The target was a bacterial ThiS family protein.

Target sequence: MPRITFTPHLRKHLRCDDQVVAGRTVREILDVLFAANPPLRGYLVDDQGRLRQHVAIFVGNTMIADRILQSDPVPDGGEVYIFQALSGG

Starting binder sequence: MSEIEKIRRLLREMVELIPEVDRRNAEKFRKVLENVKRNGEITDEDESLILEALNDYARIKKRLKKRSPEKAERLNKAVRELFKYLFEQ

Predicted starting complex, target first:
């Protein structure tokens, strides 16, 4: 199962700890995270489900390419890093 | 070498690699580099500008790869390392 790492700002504001989440794409993982922590949705995506401008997601060492649908694949045992800049709220 | 000096070097790499395929976003990195050189630190505004520029990363990387796979790989490594220093500590 993929391992999810949040930057310190997200952990502090939303009490999101690093965790292991089922999912084969970034979007599948995000949907699990949002179901468990609904406030996280508004921090990471807009009304249409697109990544907010000041949010970045990496799968391993590669920044995701699909900011609209987050369809990027995540391998089993893969690392996902979710980053938000402070000024981007 | 200090973390701020490493960040400065990585910003120079962005300013070197990106202009041939995306001048507008290269200018955002140039502005951040100048702010870091002047202030000796990176600000929340600088971080936001970096993330704004990287919203187009998939397009930038694809264009750069068509010109030079080596430069595209250099860019990928530089972006990952920059996030390491800015956001994983």
């Amino acid at each position: 199962m993929p391992r999810i790492t949040f930057t310190p700002h997200l952990r502090k504001h939303l009490r999101c700890d690093d965790q292991v989440v089922a999912g084969r794409t970034v979007r599948e993982i995000l949907d699990v995270l949002f179901a468990a922590n609904p406030p996280l949705r508004g921090y990471l995506v807009d009304d249409q489900g697109r990544l907010r401008q000041h949010v970045a997601i990496f799968v391993g060492n590669t920044m995701i390419a699909d900011r609209i649908l987050q369809s990027d694949p995540v391998p089993d045992g893969g690392e996902v890093y979710i980053f938000q800049a402070l000024s981007g709220g | 070498m200090s973390e701020i000096e490493k960040i400065r070097r990585l910003l120079r790499e962005m300013v070197e690699l990106i202009p041939e395929v995306d001048r507008r976003n290269a200018e955002k990195f140039r502005k951040v580099l100048e702010n870091v050189k002047r202030n000796g630190e990176i600000t929340d505004e600088d971080e936001s500008l970096i993330l704004e520029a990287l919203n187009d990363y998939a397009r930038i990387k694809k264009r750069l790869k068509k010109r030079s796979p080596e430069k595209a790989e250099r860019l990928n490594k530089a972006v990952r390392e920059l996030f390491k220093y800015l956001f994983e500590q």

All structures and outcomes here were computed, with a prediction rather than an assay deciding each verdict.

## Step 1: positions 52 and 55

The edits were E to D at position 52 and N to D at position 55, and the binder's predicted hold was about the same. On binder helix 3, E52 had rested against target Q53, and D52 hydrogen-bonded to it. Binder N55 had hydrogen-bonded to the backbone of target Q53, whereas D55 formed a salt bridge with target R67. These polar gains and losses may have offset each other. The starting design remained the running best.

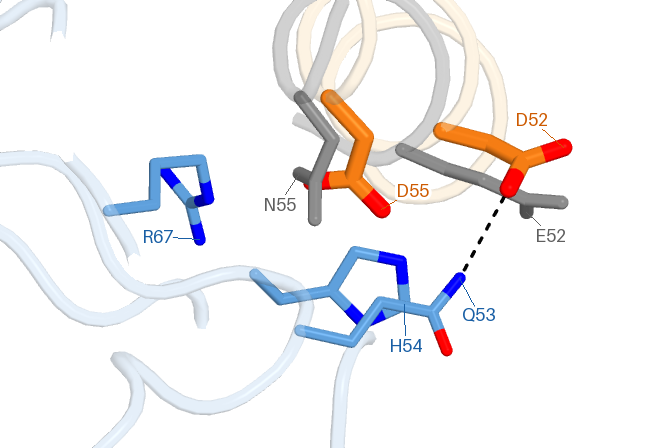
The aspartate edits at 52 and 55 beside target Q53, H54 and R67, with old side chains gray, new ones orange and target residues blue. Throughout, dashed lines are the polar contacts of just the one model drawn; the description keeps to bonds found in a majority of the models.

## Step 2: positions 54 and 87

As a result of L to Y at position 54 and F to Y at position 87, predicted affinity fell. Binder L54 had touched target M63, and binder F87 had touched target F83. Tyrosine hydroxyls may have suited these nonpolar partners poorly, but the variant could not be placed reliably. Neither edit was kept.

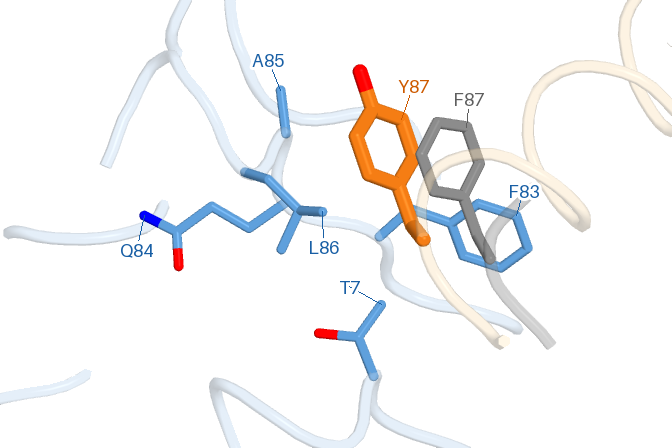
F to Y at position 87, near target T7, F83 and A85.

## Step 3: position 76

According to the structural model, N to R at position 76 greatly increased binding. On binder helix 4, N76 had only grazed target T62, while R76 hydrogen-bonded to the backbone of target N61. Arginine's length probably brought its donor groups within easy reach of that loop. Binder S48 and E52 also gained contact with target H54, and binder F87 with target A85. This became the running best.

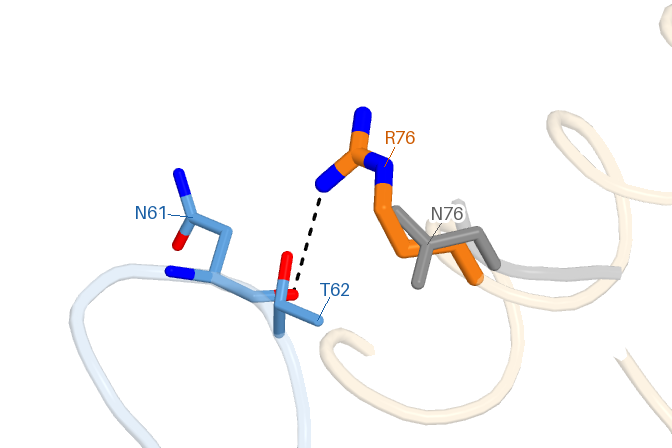
N to R at position 76, near target N61 and T62.

## Step 4: position 83

Our model suggested that F to M at position 83 severely hindered recognition of the target. The binder's F83 had nestled among target A56, F58, M63 and the target's own F83. With methionine, no dependable bound arrangement emerged. A flexible chain probably filled this hydrophobic patch less well than a flat ring, and the edit was dropped.

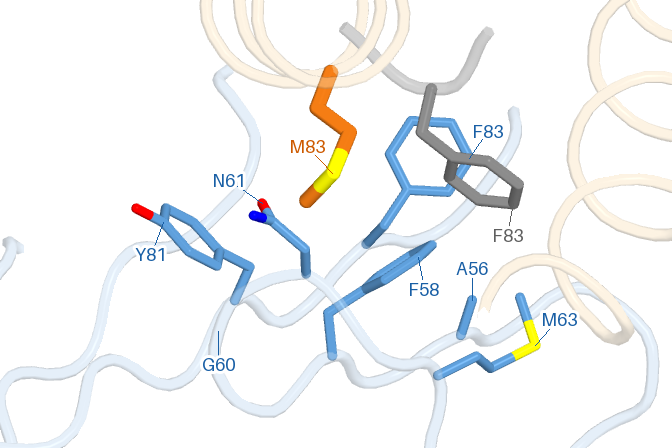
F to M at position 83, amid target A56, F58, M63 and F83.

## Step 5: positions 55 and 80

With N to G at position 55 and R to F at position 80, the predicted hold was far looser. Glycine lost the hydrogen bond to the backbone of target Q53 and scarcely reached target R67. Binder F80 kept the arginine's contacts with target F58 and N61 and added target Y81. Glycine, which also tends to destabilize helices, was the likelier cause, though it was not tested alone. Both edits were discarded.

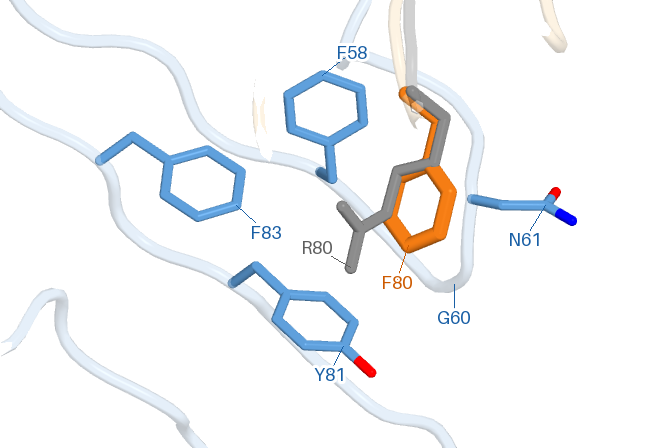
R to F at position 80, near target F58, N61 and Y81.

## Step 6: positions 57 and 83

After Y to P at position 57 and F to Y at position 83, much predicted affinity was lost. Binder Y57 and F83 had both leaned on target M63, and the variant's placement was uncertain. Proline may have distorted helix 3, or tyrosine may have pushed a hydroxyl into the hydrophobic patch. The running best stood.

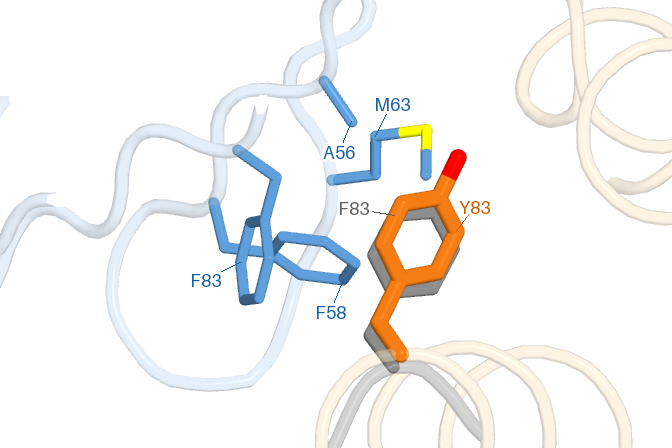
F to Y at position 83, amid target A56, F58, M63 and F83.

## Step 7: positions 44, 55, 83 and 88

In the model, D to L at position 44, N to D at 55, F to Y at 83 and E to Y at 88 sharply decreased binding. In the running best, binder D44 met target S87, binder N55 bonded to target Q53, and binder F83 and E88 touched target F83. The new contacts could not be established. Tyrosine at 83 was again a suspect, among several, and nothing was kept.

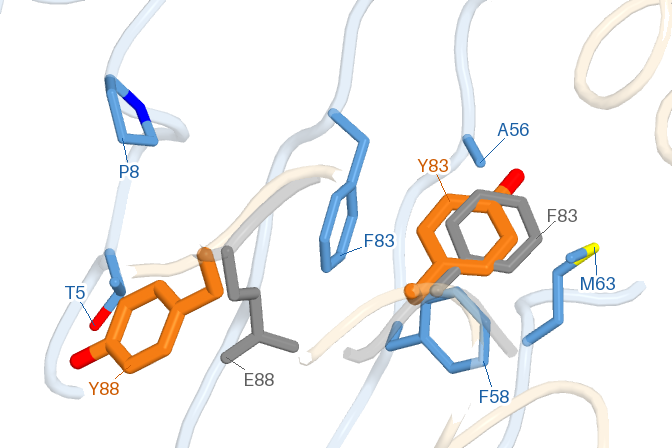
The tyrosine edits at 83 and 88, near target P8, F58, M63 and F83.

## Step 8: positions 54, 57, 58 and 83

Our model suggested that L to I at position 54, Y to F at 57, A to E at 58 and F to Y at 83 strongly hindered recognition. Binder L54, Y57 and F83 had clustered around target M63, with binder A58 against target A65. Reshaping that cluster and adding a charge nearby may have spoiled the fit, although no trustworthy complex showed how. The set was dropped.

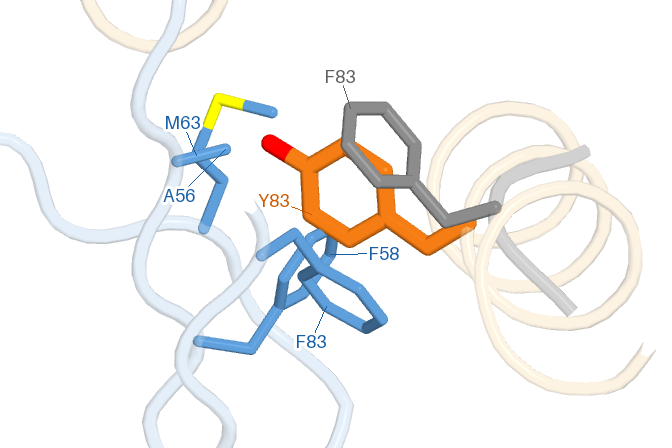
F to Y at position 83, overlaid on the earlier design's pose, with target A56, F58, M63 and F83.

## Step 9: positions 51, 87, 88 and 89

The edits were L to Y at position 51, F to W at 87, E to D at 88 and Q to P at 89, and the predicted hold was much looser. Binder L51 had lain against target H54 and A85, and binder F87 against target F83 and A85. Larger side chains might have crowded this stretch, but the variant's orientation was unresolved. None was carried forward.

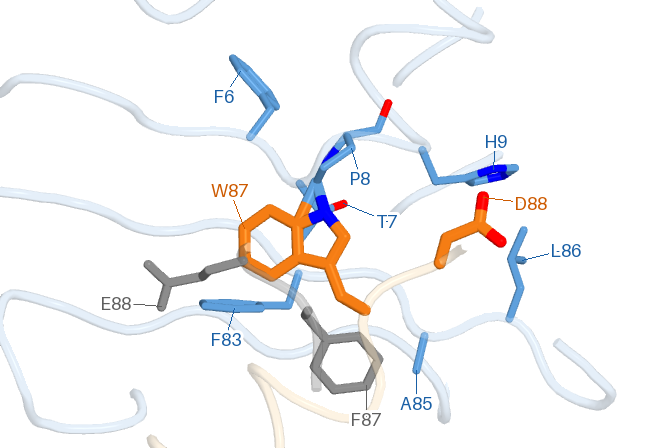
F to W at position 87 and E to D at 88, near target P8, F83 and A85.

## Step 10: position 84

As a result of K to M at position 84, computed affinity declined. Neither side chain made lasting contact with the target from this site on helix 4, so the contacts did not explain the result. The running best kept its lysine.

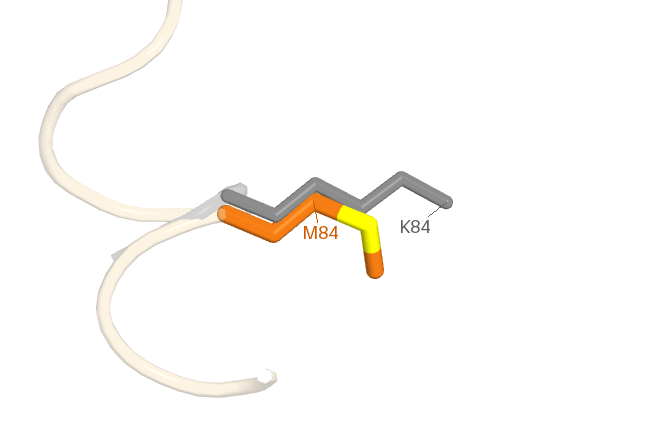
K to M at position 84, with no target residue close enough to draw.

## Step 11: positions 45, 52, 57 and 79

According to the model, E to R at position 45, E to A at 52, Y to F at 57 and V to L at 79 greatly decreased binding. Binder E52 had hydrogen-bonded to target H54, which alanine's side chain could not do, and binder V79 had touched target F58. A lost bond or extra bulk could have mattered, but there was no reliable complex to inspect. All were discarded.

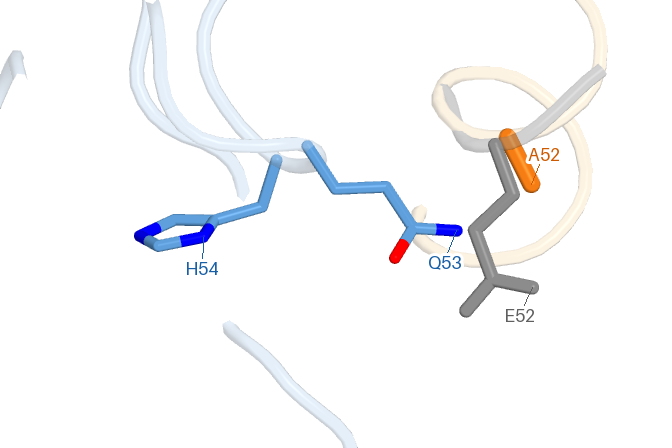
E to A at position 52, beside target Q53 and H54.

## Step 12: positions 52 and 79

Our model suggested that E to T at position 52 and V to I at position 79 left recognition essentially unaffected. Binder T52 gave up target H54 but hydrogen-bonded to target Q53, and binder I79 preserved valine's contact with target F58. One polar bond apparently stood in for another. The running best was unchanged.

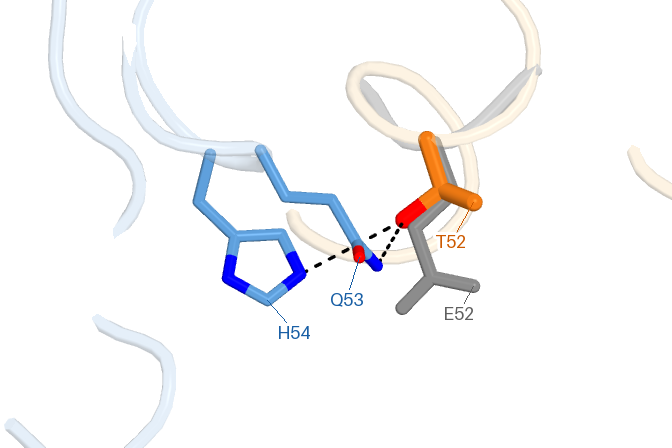
E to T at position 52, beside target Q53 and H54.

## Step 13: positions 87 and 88

With F to A at position 87 and E to A at position 88, the modelled hold was far looser. Binder A87 still reached target F83 but lost target A85, while binder A88 lost glutamate's contact with target F83. Trimming both neighbours together may have left this end of helix 4 with too little packing. The pair was dropped.

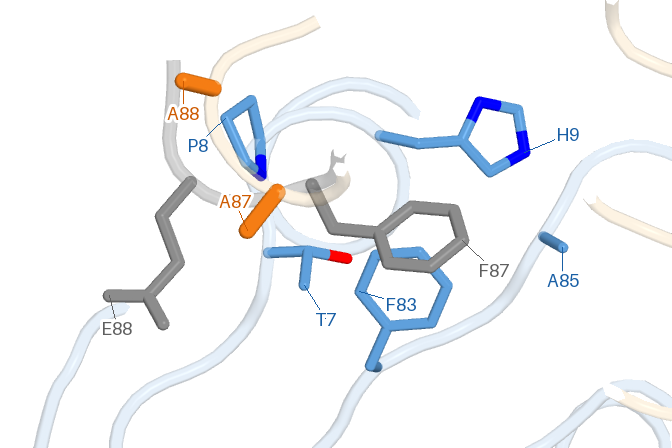
The alanine edits at 87 and 88, near target T7, F83 and A85.

## Step 14: positions 52 and 83

Following E to V at position 52 and F to M at position 83, predicted affinity fell steeply. Binder V52 retained target Q53 but lost the hydrogen bond to target H54. Binder M83 touched target F58 and F83 but no longer A56 or M63, supporting the inference from step 4 that methionine covered the patch incompletely. Neither edit was kept.

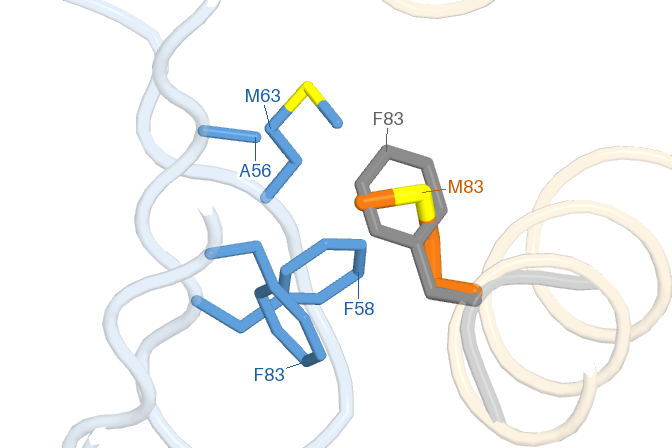
F to M at position 83, with target A56, F58, M63 and F83.

## Step 15: position 51

In the structural model, L to H at position 51 greatly decreased binding. Leucine had offered a nonpolar surface to target H54 and A85, and the histidine variant could not be positioned with confidence. In these surroundings, the polar ring may have lacked a well-placed partner. The edit was set aside.

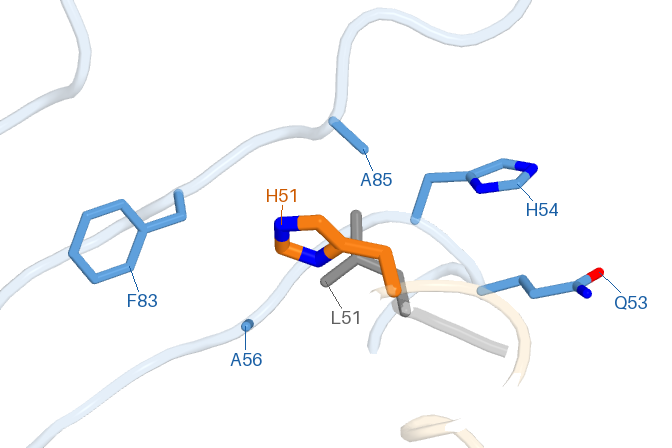
L to H at position 51, near target H54, F83 and A85.

## Step 16: positions 51 and 52

Our model suggested that L to D at position 51 and E to Q at position 52 severely hindered recognition. Both original residues had contacted target H54, and the new geometry was uncertain. Burying aspartate's charge in place of leucine was a plausible cost, though not an isolated one. The running best stood.

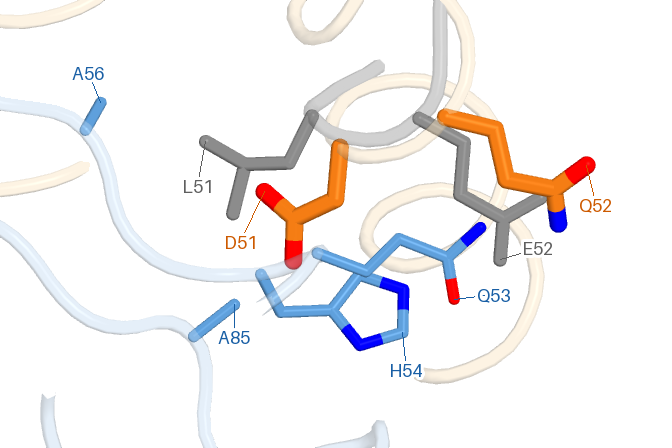
L to D at position 51 and E to Q at 52, overlaid on the earlier design's pose, with target Q53, H54 and A85.

## Step 17: positions 51, 79, 80 and 84

The edits were L to H at position 51, V to T at 79, R to F at 80 and K to M at 84, and the predicted hold was tighter. Binder H51 kept leucine's partners, hydrogen-bonded to the backbone of target H54 and added target V55 and Q84. Binder T79 stayed against target F58, binder F80 added target Y81, and binder M84 reached target F83, which binder E88 no longer touched.

H51 and M84 had each fared worse alone, and F80 had belonged to a losing pair. Perhaps broader packing along helix 4 seated the binder so that histidine could satisfy its polar ring. No single edit could take the credit, and the whole set entered the running best.

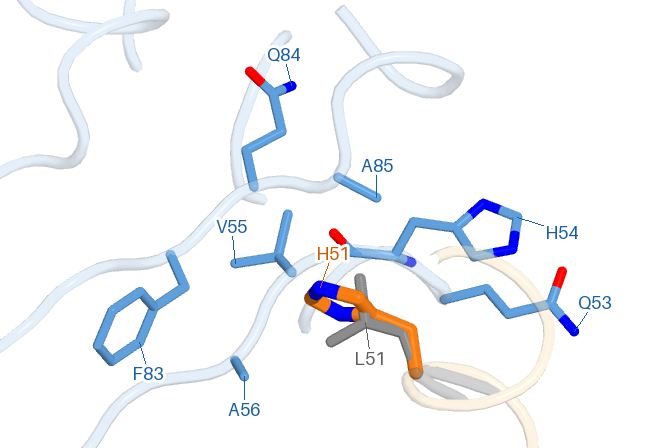
L to H at position 51, with target H54, V55, Q84 and A85.

## Step 18: positions 47 and 87

As a result of E to Q at position 47 and F to A at position 87, predicted affinity was gained. Binder residue 47 lost its charge and stayed peripheral, brushing target A85 instead of L86. Binder A87 kept target F83 and exchanged target A85 for T7, while binder D44 picked up target L86. Unlike in step 13, the binder retained E88 and had H51 and M84 covering the nearby surface, which may have made the ring dispensable. Both edits were kept, giving the overall best design, predicted to bind far better than the start.

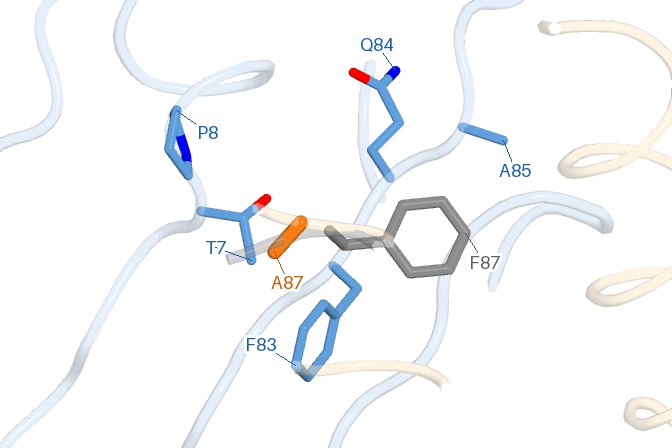
F to A at position 87, near target T7, F83 and A85.

## What the target wanted

Final binder sequence: MSEIEKIRRLLREMVELIPEVDRRNAEKFRKVLENVKRNGEITDEDQSLIHEALNDYARIKKRLKKRSPEKAERLRKATFELFMYLAEQ

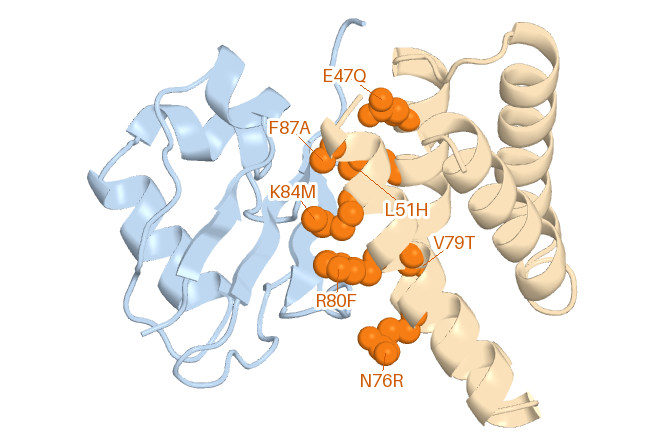
The whole final complex, with the target pale blue, the binder pale orange and side chains that differ from the start as orange spheres.

The predictions favored a hydrophobic centre, with binder F83 against target A56, F58, M63 and F83, binder L54 and Y57 on target M63, and a small A58 beside target A65. Around it they favored hydrogen bonds to the target's backbone: binder R76 to target N61, the only edit to improve the design alone, and binder N55 to target Q53.

Other preferences depended on context. Binder H51, bonding to the backbone of target H54, was favored together with T79 and the nonpolar F80 and M84, which covered target F58, Y81 and F83. Alanine at binder position 87 was favored only on that background, alongside Q47. Binder position 52 accepted hydrogen-bonding side chains (E, D or T), and position 79 accepted beta-branched ones (V, I or T).

The predictions argued against methionine at binder position 83, and against introducing H51 or M84 alone. Less certainly, because these came only in combinations, they disfavored tyrosine at 83, aspartate or tyrosine at 51, larger aromatics at 87, and glycine or proline within helix 3.